# Nanobody mutations at the surface of a bacterial YcfA family protein

The site on this bacterial YcfA family protein posed a mixed chemical problem. Hydrophobic side chains lay among glutamates, a glutamine and exposed backbone, so a binder had to cover greasy surface while replacing the hydrogen bonds that polar groups would otherwise make with water. All structures and binding effects described here came from computation, not experiment.

Target sequence: MRIVRPRKDVETALENKGFRKNNNDHRKFVYYSLSGKKTSIWTKTSHGTSHKDISLDNLKKMAKQCRLTLQDFCDLLDCPLSREEYEQRMVSGGYIMLKQI

Starting nanobody: DVQLVESGGGLVQPGGSLRLSCAASGRTSSIAQMGWFRQAPGKEREFIGAILWINGEIYYAVSEKGRFTISRDNSKNTLYLQMNSLRPEDTAVYYCAAVALLPGGSPLPPISYWGQGTLVTVSS

Co-folded model of the target and the binder:
């Protein structure tokens, strides 16, 4: 598990997994379902981080916002956790509702 | 695959009550959520409410005024919609829907299933 990650790498990974940058807050990323519908799941890369890197403490905050453990969040960013599996977990947990599928 | 069959629709007078049922069959162990929608003539399909199948939590659309109650019978894989104090504007085709999870690692999104609908007519 990496202690620090480049901000741009985290933001790119989020976008690859279905998060979209918010029009009103460029550090906010909102998850869109595989059917293209906006969900209530979001995170920010601006949790007190430097412009360059995201700290472990901020990764933990982001993981909680994405309804994941830190390890599962890192797996989401690093590819082992697919967007499809992420969405299934969020549907199973009730964080994504039937009307958003 | 999951099959959904609605029943219980019909003609009812204003102020009356009706209970809709939705029986699920097939790959029912994969169901994550089930819910009710309706579509009145000339209108968009409207969400009524849904139940999270794993724990039974129920969510209603904000537009519901407390006249409708969702419940389930887990042993029969059946979802219910109890409708009370019915009004002519409740006239619609009522649809049962489910979202099912795919086996892990699937590249496809969770799958939505829909019943054929059951007509409810509220008229004097």
């Amino acid at each position: 598990m990496r202690i620090v990650r480049p901000r741009k790498d985290v933001e790119t990974a989020l976008e690859n997994k279905g998060f979209r940058k918010n029009n009103n807050d460029h550090r906010k990323f909102v998850y869109y379902s595989l059917s293209g519908k906006k969900t209530s799941i979001w995170t920010k890369t601006s949790h007190g981080t430097s412009h360059k890197d995201i700290s472990l403490d901020n990764l933990k905050k982001m993981a909680k916002q994405c309804r994941l453990t830190l390890q599962d969040f890192c797996d989401l960013l690093d590819c082992p956790l697919s967007r499809e599996e992420y969405e299934q977990r969020m549907v199973s947990g009730g964080y994504i509702m039937l009307k958003q599928i | 695959d999951v099959q959904l069959v609605e029943s219980g629709g019909g003609l009812v007078q204003p102020g009356g009550s009706l209970r809709l049922s939705c029986a699920a069959s097939g790959r029912t162990s994969s169901i994550a959520q089930m819910g009710w929608f309706r579509q009145a003539p000339g209108k968009e399909r409207e969400f009524i409410g849904a139940i999270l199948w794993i724990n039974g939590e129920i969510y209603y659309a904000v537009s519901e005024k407390g006249r409708f109650t969702i419940s389930r019978d887990n042993s029969k894989n059946t979802l219910y919609l109890q409708m009370n104090s019915l009004r002519p504007e409740d006239t619609a085709v009522y649809y049962c829907a489910a979202v099912a999870l795919l086996p892990g690692g699937s590249p496809l999104p969770p799958i939505s299933y829909w019943g054929q609908g059951t007509l409810v007519t509220v008229s004097s």

Numbering is sequential along each chain and follows no antibody scheme. At the start, binder Gln33 in CDR1, the first binding loop, hydrogen-bonded to the backbone of target Val91, Ile96 and Leu98. Binder Phe37, Ala50 and Val99 surrounded that leucine, while CDR3 lay against the target helix bearing Gln88. Each mutant of the nanobody was built on and compared with the template, the best design up to that point.

## Methionine 34 to glutamine, alanine 98 to glutamate

According to the prediction, this double mutant bound far worse than the template. Both original residues only grazed target Leu98, and the mutant could not be placed reliably. These positions usually face the nanobody's interior, so polar replacements may have disturbed its fold.

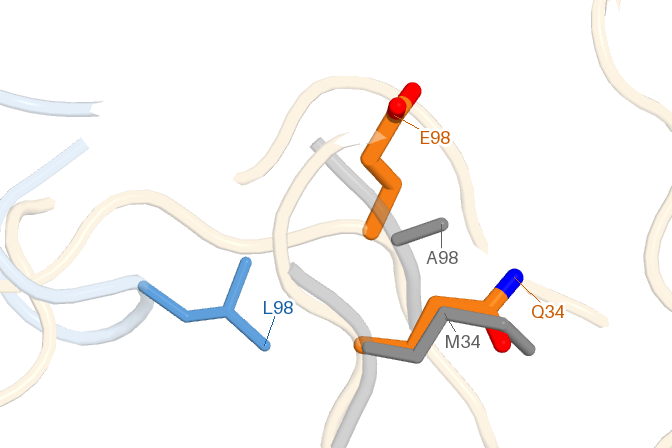
Methionine 34 to glutamine and alanine 98 to glutamate, overlaid on the template's pose near target Leu98, with old side chains gray, new ones orange and target residues blue. Throughout, dashed lines are the polar contacts of just the one model drawn; a bond that most other predictions lack is treated as absent in the text.

## Glutamine 33 to asparagine

For the Asn33 mutant, predicted affinity declined steeply. Gln33 had bonded to the target backbone and rested against target Met97, whereas asparagine gave no dependable complex. It offers the same amide on a chain one carbon shorter, which suggests that reach mattered.

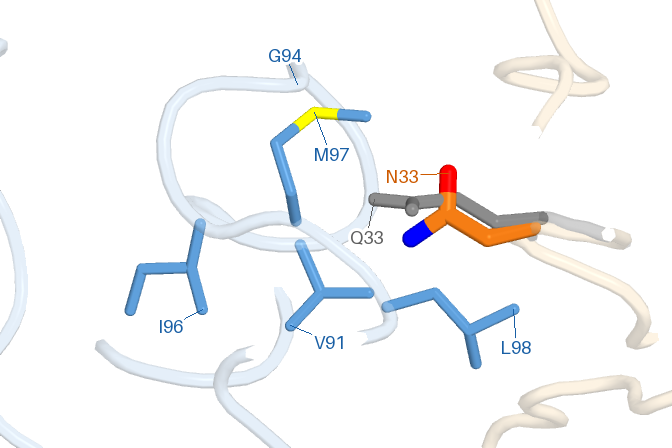
Glutamine 33 to asparagine, overlaid on the template's pose near target Val91, Ile96 and Leu98.

## Glutamine 33 to isoleucine

The computed effect of Ile33 was severely detrimental. Again no convincing binding arrangement emerged. Isoleucine's side chain cannot form glutamine's hydrogen bonds, so the two replacements together implied a need for both length and polarity.

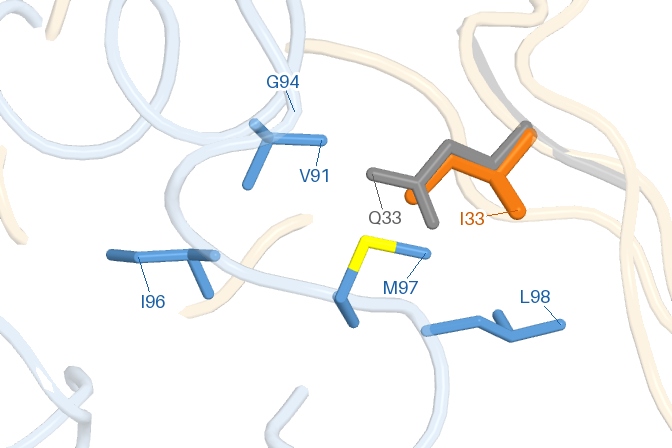
Glutamine 33 to isoleucine, overlaid on the template's pose near target Val91, Ile96 and Leu98.

## Leucine 102 to tyrosine, proline 107 to arginine

This mutant was predicted to bind better and became the template. Tyr102 kept leucine's backbone hydrogen bond to target Gln88, and Arg107 brushed target Ser82 as well as Glu84. Elsewhere, binder Ser106 gained a backbone bond to target Ser82 and binder Pro110 reached target Val91, although packing against target Leu34 was lost. CDR3 may have settled differently, but neither mutation could be credited alone.

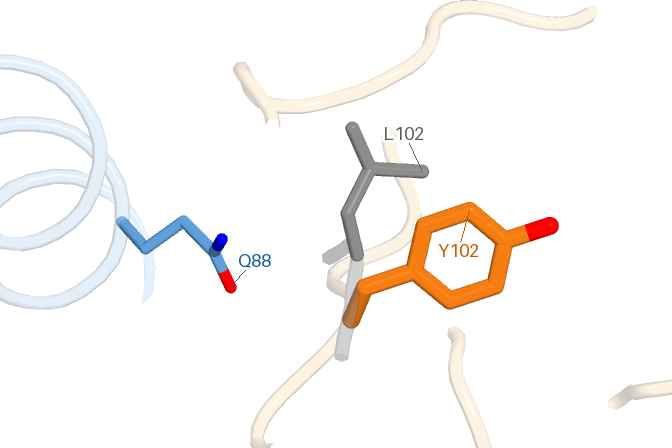
Leucine 102 to tyrosine, beside target Gln88.

## Serine 112 to valine

With Val112, modelled affinity improved, and the mutation was carried forward. Serine had scarcely reached target Ile101, whereas valine nestled against both Ile101 and Leu98. Covering those hydrophobic side chains probably outweighed the loss of binder Ser106's hydrogen bond.

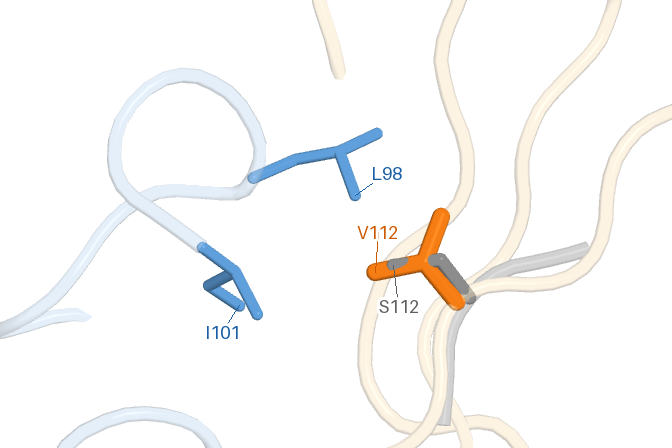
Serine 112 to valine, with target Leu98 and Ile101.

## Alanine 97 to serine, leucine 101 to aspartate, arginine 107 to isoleucine

Together, these mutations were very damaging to predicted binding, and no reliable complex resulted. Ala97 and Arg107 had made marginal contact, but Leu101 had covered target Gln88, Val91 and Ser92. Burying aspartate's charge there was a plausible cost, though it was not tested alone.

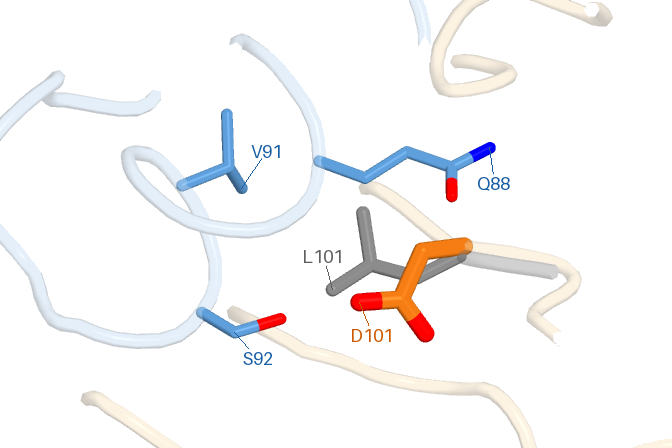
Leucine 101 to aspartate, with target Gln88, Val91 and Ser92.

## Proline 110 to tyrosine

The prediction had the Tyr110 mutant binding worse than the template. Proline had fitted against target Glu87, Gln88 and Val91. Tyrosine hydrogen-bonded to Glu87 and reached target Ile101 but left Gln88, while binder Leu101 lost its hold on Val91. The larger ring apparently cost the loop its close fit.

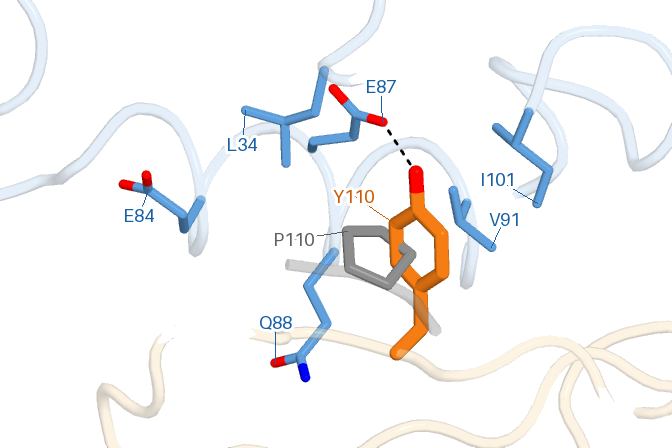
Proline 110 to tyrosine, with target Glu87, Gln88, Val91 and Ile101.

## Leucine 52 to histidine, tyrosine 59 to isoleucine, leucine 101 to glutamine

For this triple mutant, computed affinity declined. All three positions kept their packing partners, and His52 and Gln101 added hydrogen bonds to the backbone of target Ser92 and Gln88, respectively. Binder Tyr102, however, lost its bond to Gln88. Polar groups must shed water to pair, and the new bonds may not have repaid that cost.

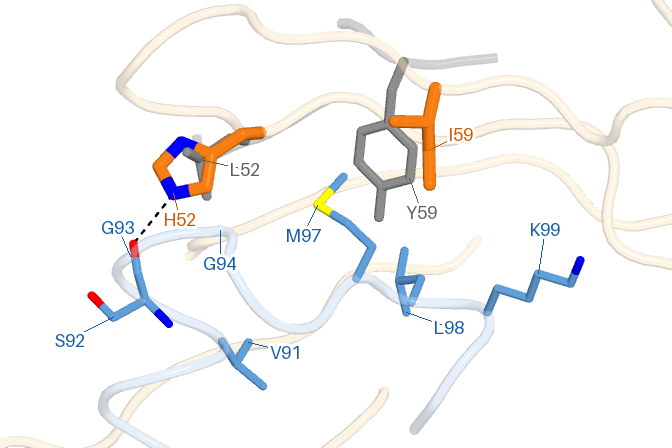
Leucine 52 to histidine and tyrosine 59 to isoleucine, with target Ser92, Gly94 and Met97.

## Glycine 35 to asparagine, arginine 107 to phenylalanine

The modelled effect of this pair was strongly unfavorable. Glancing contacts became closer ones, Asn35 with target Leu98 and Phe107 with target Glu84 and Glu85. Yet Leu98 lost its bond from binder Gln33 and its contact with binder Ala50, suggesting that a side chain at position 35 crowded it.

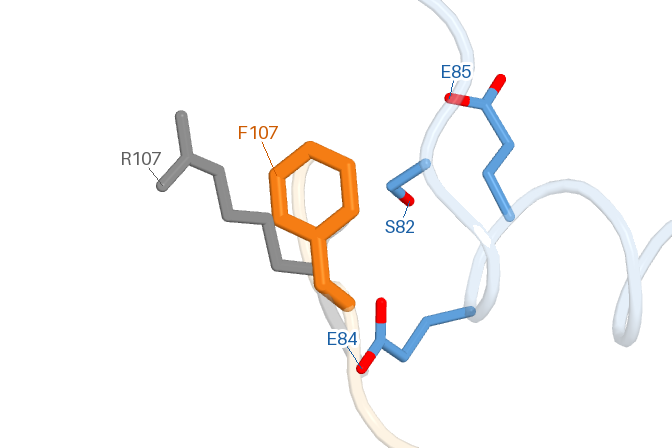
Arginine 107 to phenylalanine, with target Ser82, Glu84 and Glu85.

## Arginine 107 to serine

According to the prediction, the Ser107 mutant bound about as well as the template, which was retained. Both residues merely skimmed target Glu84, so arginine's positive charge seemed to contribute little.

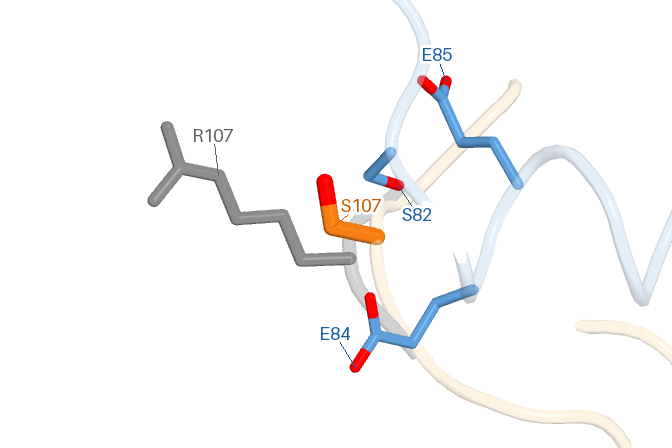
Arginine 107 to serine, with target Ser82, Glu84 and Glu85.

## Leucine 52 to asparagine, leucine 101 to arginine, arginine 107 to serine

Expected affinity fell for this combination. Leu52 had lain against target Gly94 and Leu101 against the target helix, but their polar replacements made only faint contact. Since Ser107 alone was neutral, losing one or both leucines was the likelier cause.

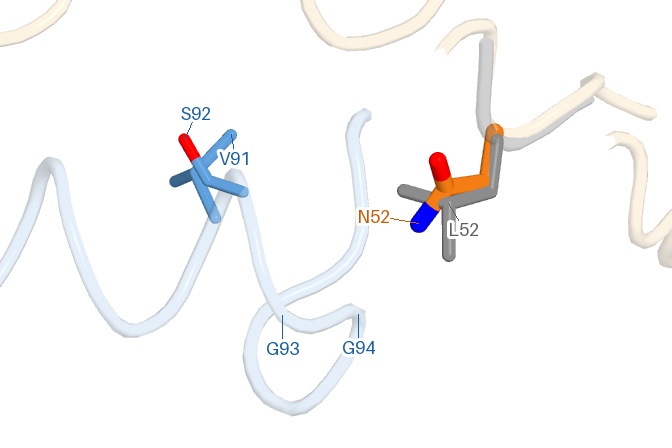
Leucine 52 to asparagine, with target Val91 through Gly94.

## Leucine 52 to valine, tyrosine 102 to serine, leucine 108 to arginine

The predicted effect of these mutations was favorable, and all three entered the template. Val52 still met target Gly94, and Ser102 preserved the backbone bond to target Gln88. Arg108 lost leucine's backbone bond to Gln88 and only skirted target Glu84, while binder Pro110 and Val112 each lost some packing. Attraction to the acidic helix may have helped, but the contacts did not explain the gain.

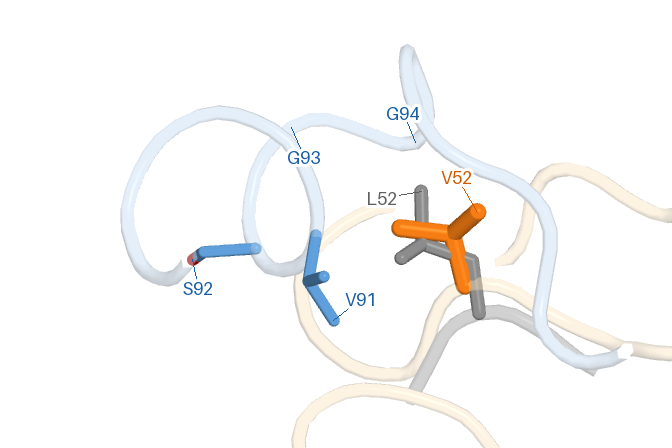
Leucine 52 to valine, with target Val91 through Gly94.

## Tyrosine 59 to tryptophan, proline 103 to histidine

This mutant was computed to bind worse than the template. Trp59 stayed against target Met97 but lacked tyrosine's hydrogen bond to the backbone of target Leu98. His103 gave up proline's light touch on target Gln88. Either the missing bond or a looser loop could have been responsible.

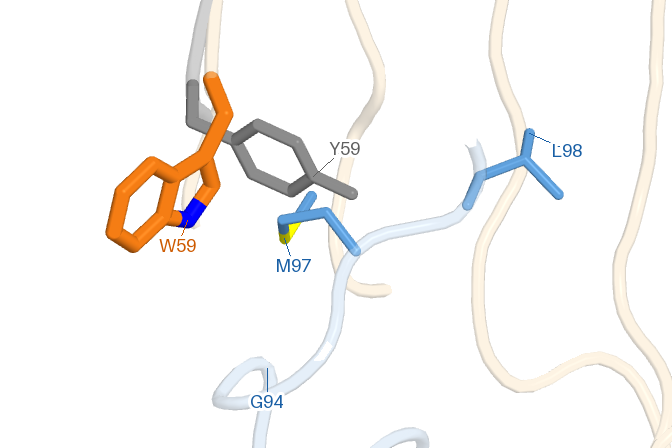
Tyrosine 59 to tryptophan, with target Gly94, Met97 and Leu98.

## Proline 109 to tyrosine

For the Tyr109 mutant, predicted affinity dropped. Proline had sat loosely near target Leu34, Glu84 and Gln88, while tyrosine pressed against Glu84. Proline's value may have lain in restraining the loop's backbone.

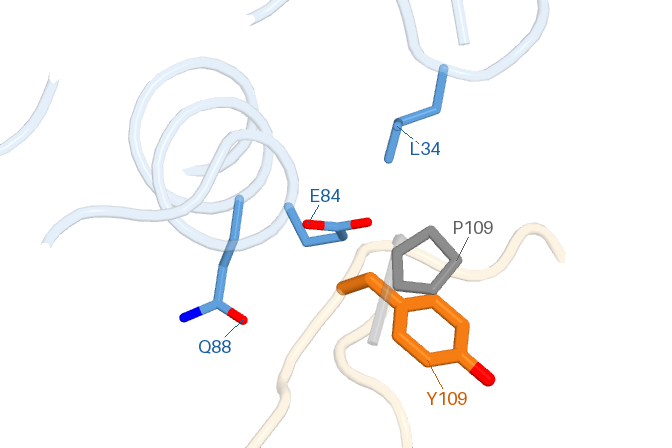
Proline 109 to tyrosine, with target Leu34, Glu84 and Gln88.

## Glycine 35 to leucine, arginine 107 to histidine, valine 112 to leucine

These mutations greatly harmed modelled binding, leaving no trustworthy pose. Gly35 had bordered target Leu98, Arg107 had been peripheral, and Val112 had contacted target Ile101. Crowding at position 35 was again a suspect, though the other mutations could have contributed.

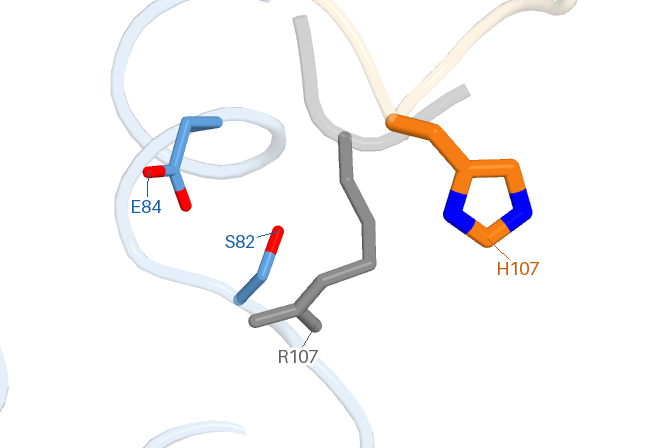
Arginine 107 to histidine, with target Ser82 and Glu84.

## Glycine 35 to tyrosine, alanine 97 to isoleucine

In the prediction, this mutant bound far worse than the template. Ile97, like alanine, hardly met target Leu98. Tyr35 went well beyond glycine, contacting target Met97 and Leu98 and bonding to the latter's backbone. However, binder Gln33 lost its own bond there, and binder Phe37 and Phe47 released target Lys99. The new contacts seemingly displaced more valuable ones.

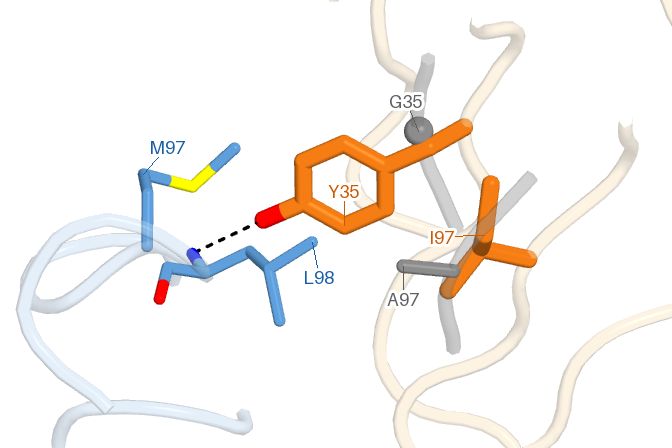
Glycine 35 to tyrosine and alanine 97 to isoleucine, with target Met97 and Leu98.

## Glycine 35 to arginine

With Arg35, computed affinity fell sharply. Glycine had left room beside target Leu98, and the mutant had no credible placement. This mutation isolated position 35 and, alongside the asparagine, leucine and tyrosine mutants, pointed to size as the shared problem.

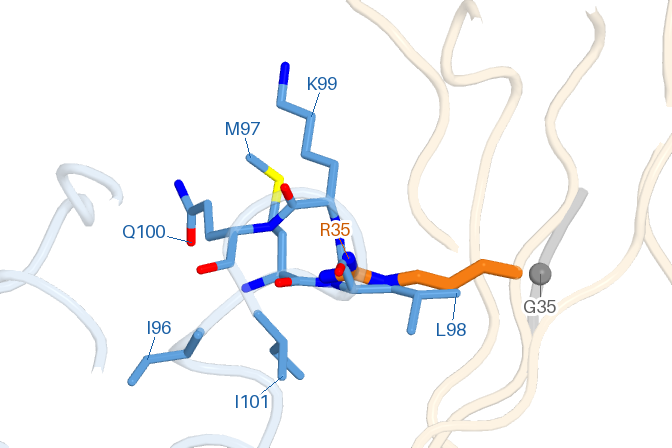
Glycine 35 to arginine, overlaid on the template's pose near target Ile96 through Ile101.

## Glycine 105 to lysine, proline 109 to leucine

The expected effect of this pair on binding was detrimental. Lys105 lost glycine's slight contact with target Glu85, despite their opposite charges, while Leu109 approached target Leu34 more closely than proline had. Glycine and proline both shape turns, so altered loop geometry was a possible cause.

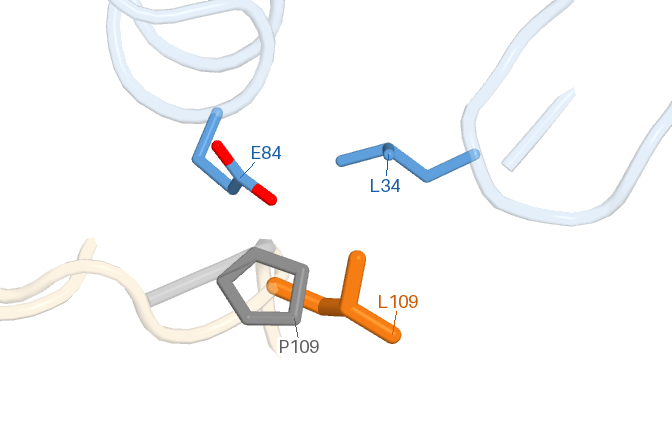
Proline 109 to leucine, with target Leu34 and Glu84.

## The best design and what this target wants

The highest-ranked design differed from the start at Val52, Ser102, Arg107, Arg108 and Val112, and was predicted to bind far better.

Final nanobody: DVQLVESGGGLVQPGGSLRLSCAASGRTSSIAQMGWFRQAPGKEREFIGAIVWINGEIYYAVSEKGRFTISRDNSKNTLYLQMNSLRPEDTAVYYCAAVALSPGGSRRPPIVYWGQGTLVTVSS

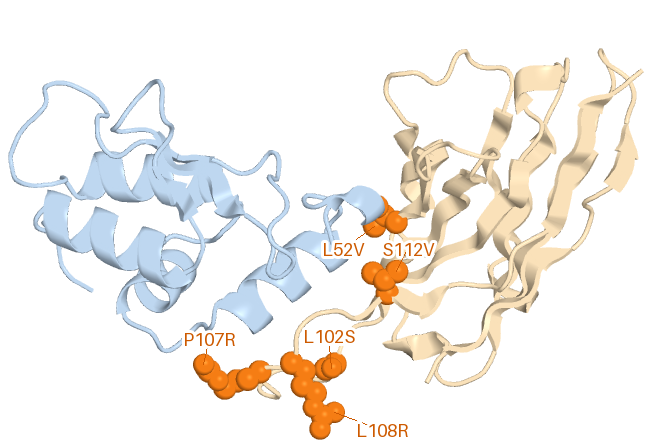
The final complex, with the target pale blue, the binder pale orange and side chains that differ from the start as orange spheres.

The predictions favored a binder with glutamine at position 33, whose amide reached the target backbone, and glycine at 35, which apparently left space for target Leu98. Binder Phe37, Ala50 and Val99 enclosed that leucine and Phe47 met target Lys99, though none of these four was varied. Binder Tyr59 supplied both packing and a hydrogen bond.

Around this center, the favored binder had aliphatic side chains at 52, 101 and 112, prolines at 109 and 110, and a backbone bond from 102 to target Gln88. Position 107 accepted arginine or serine. The predictions argued against bulk at 35, polar replacements for Leu101 in the combinations tried, and any new contact gained at the expense of Gln33's hydrogen bonds.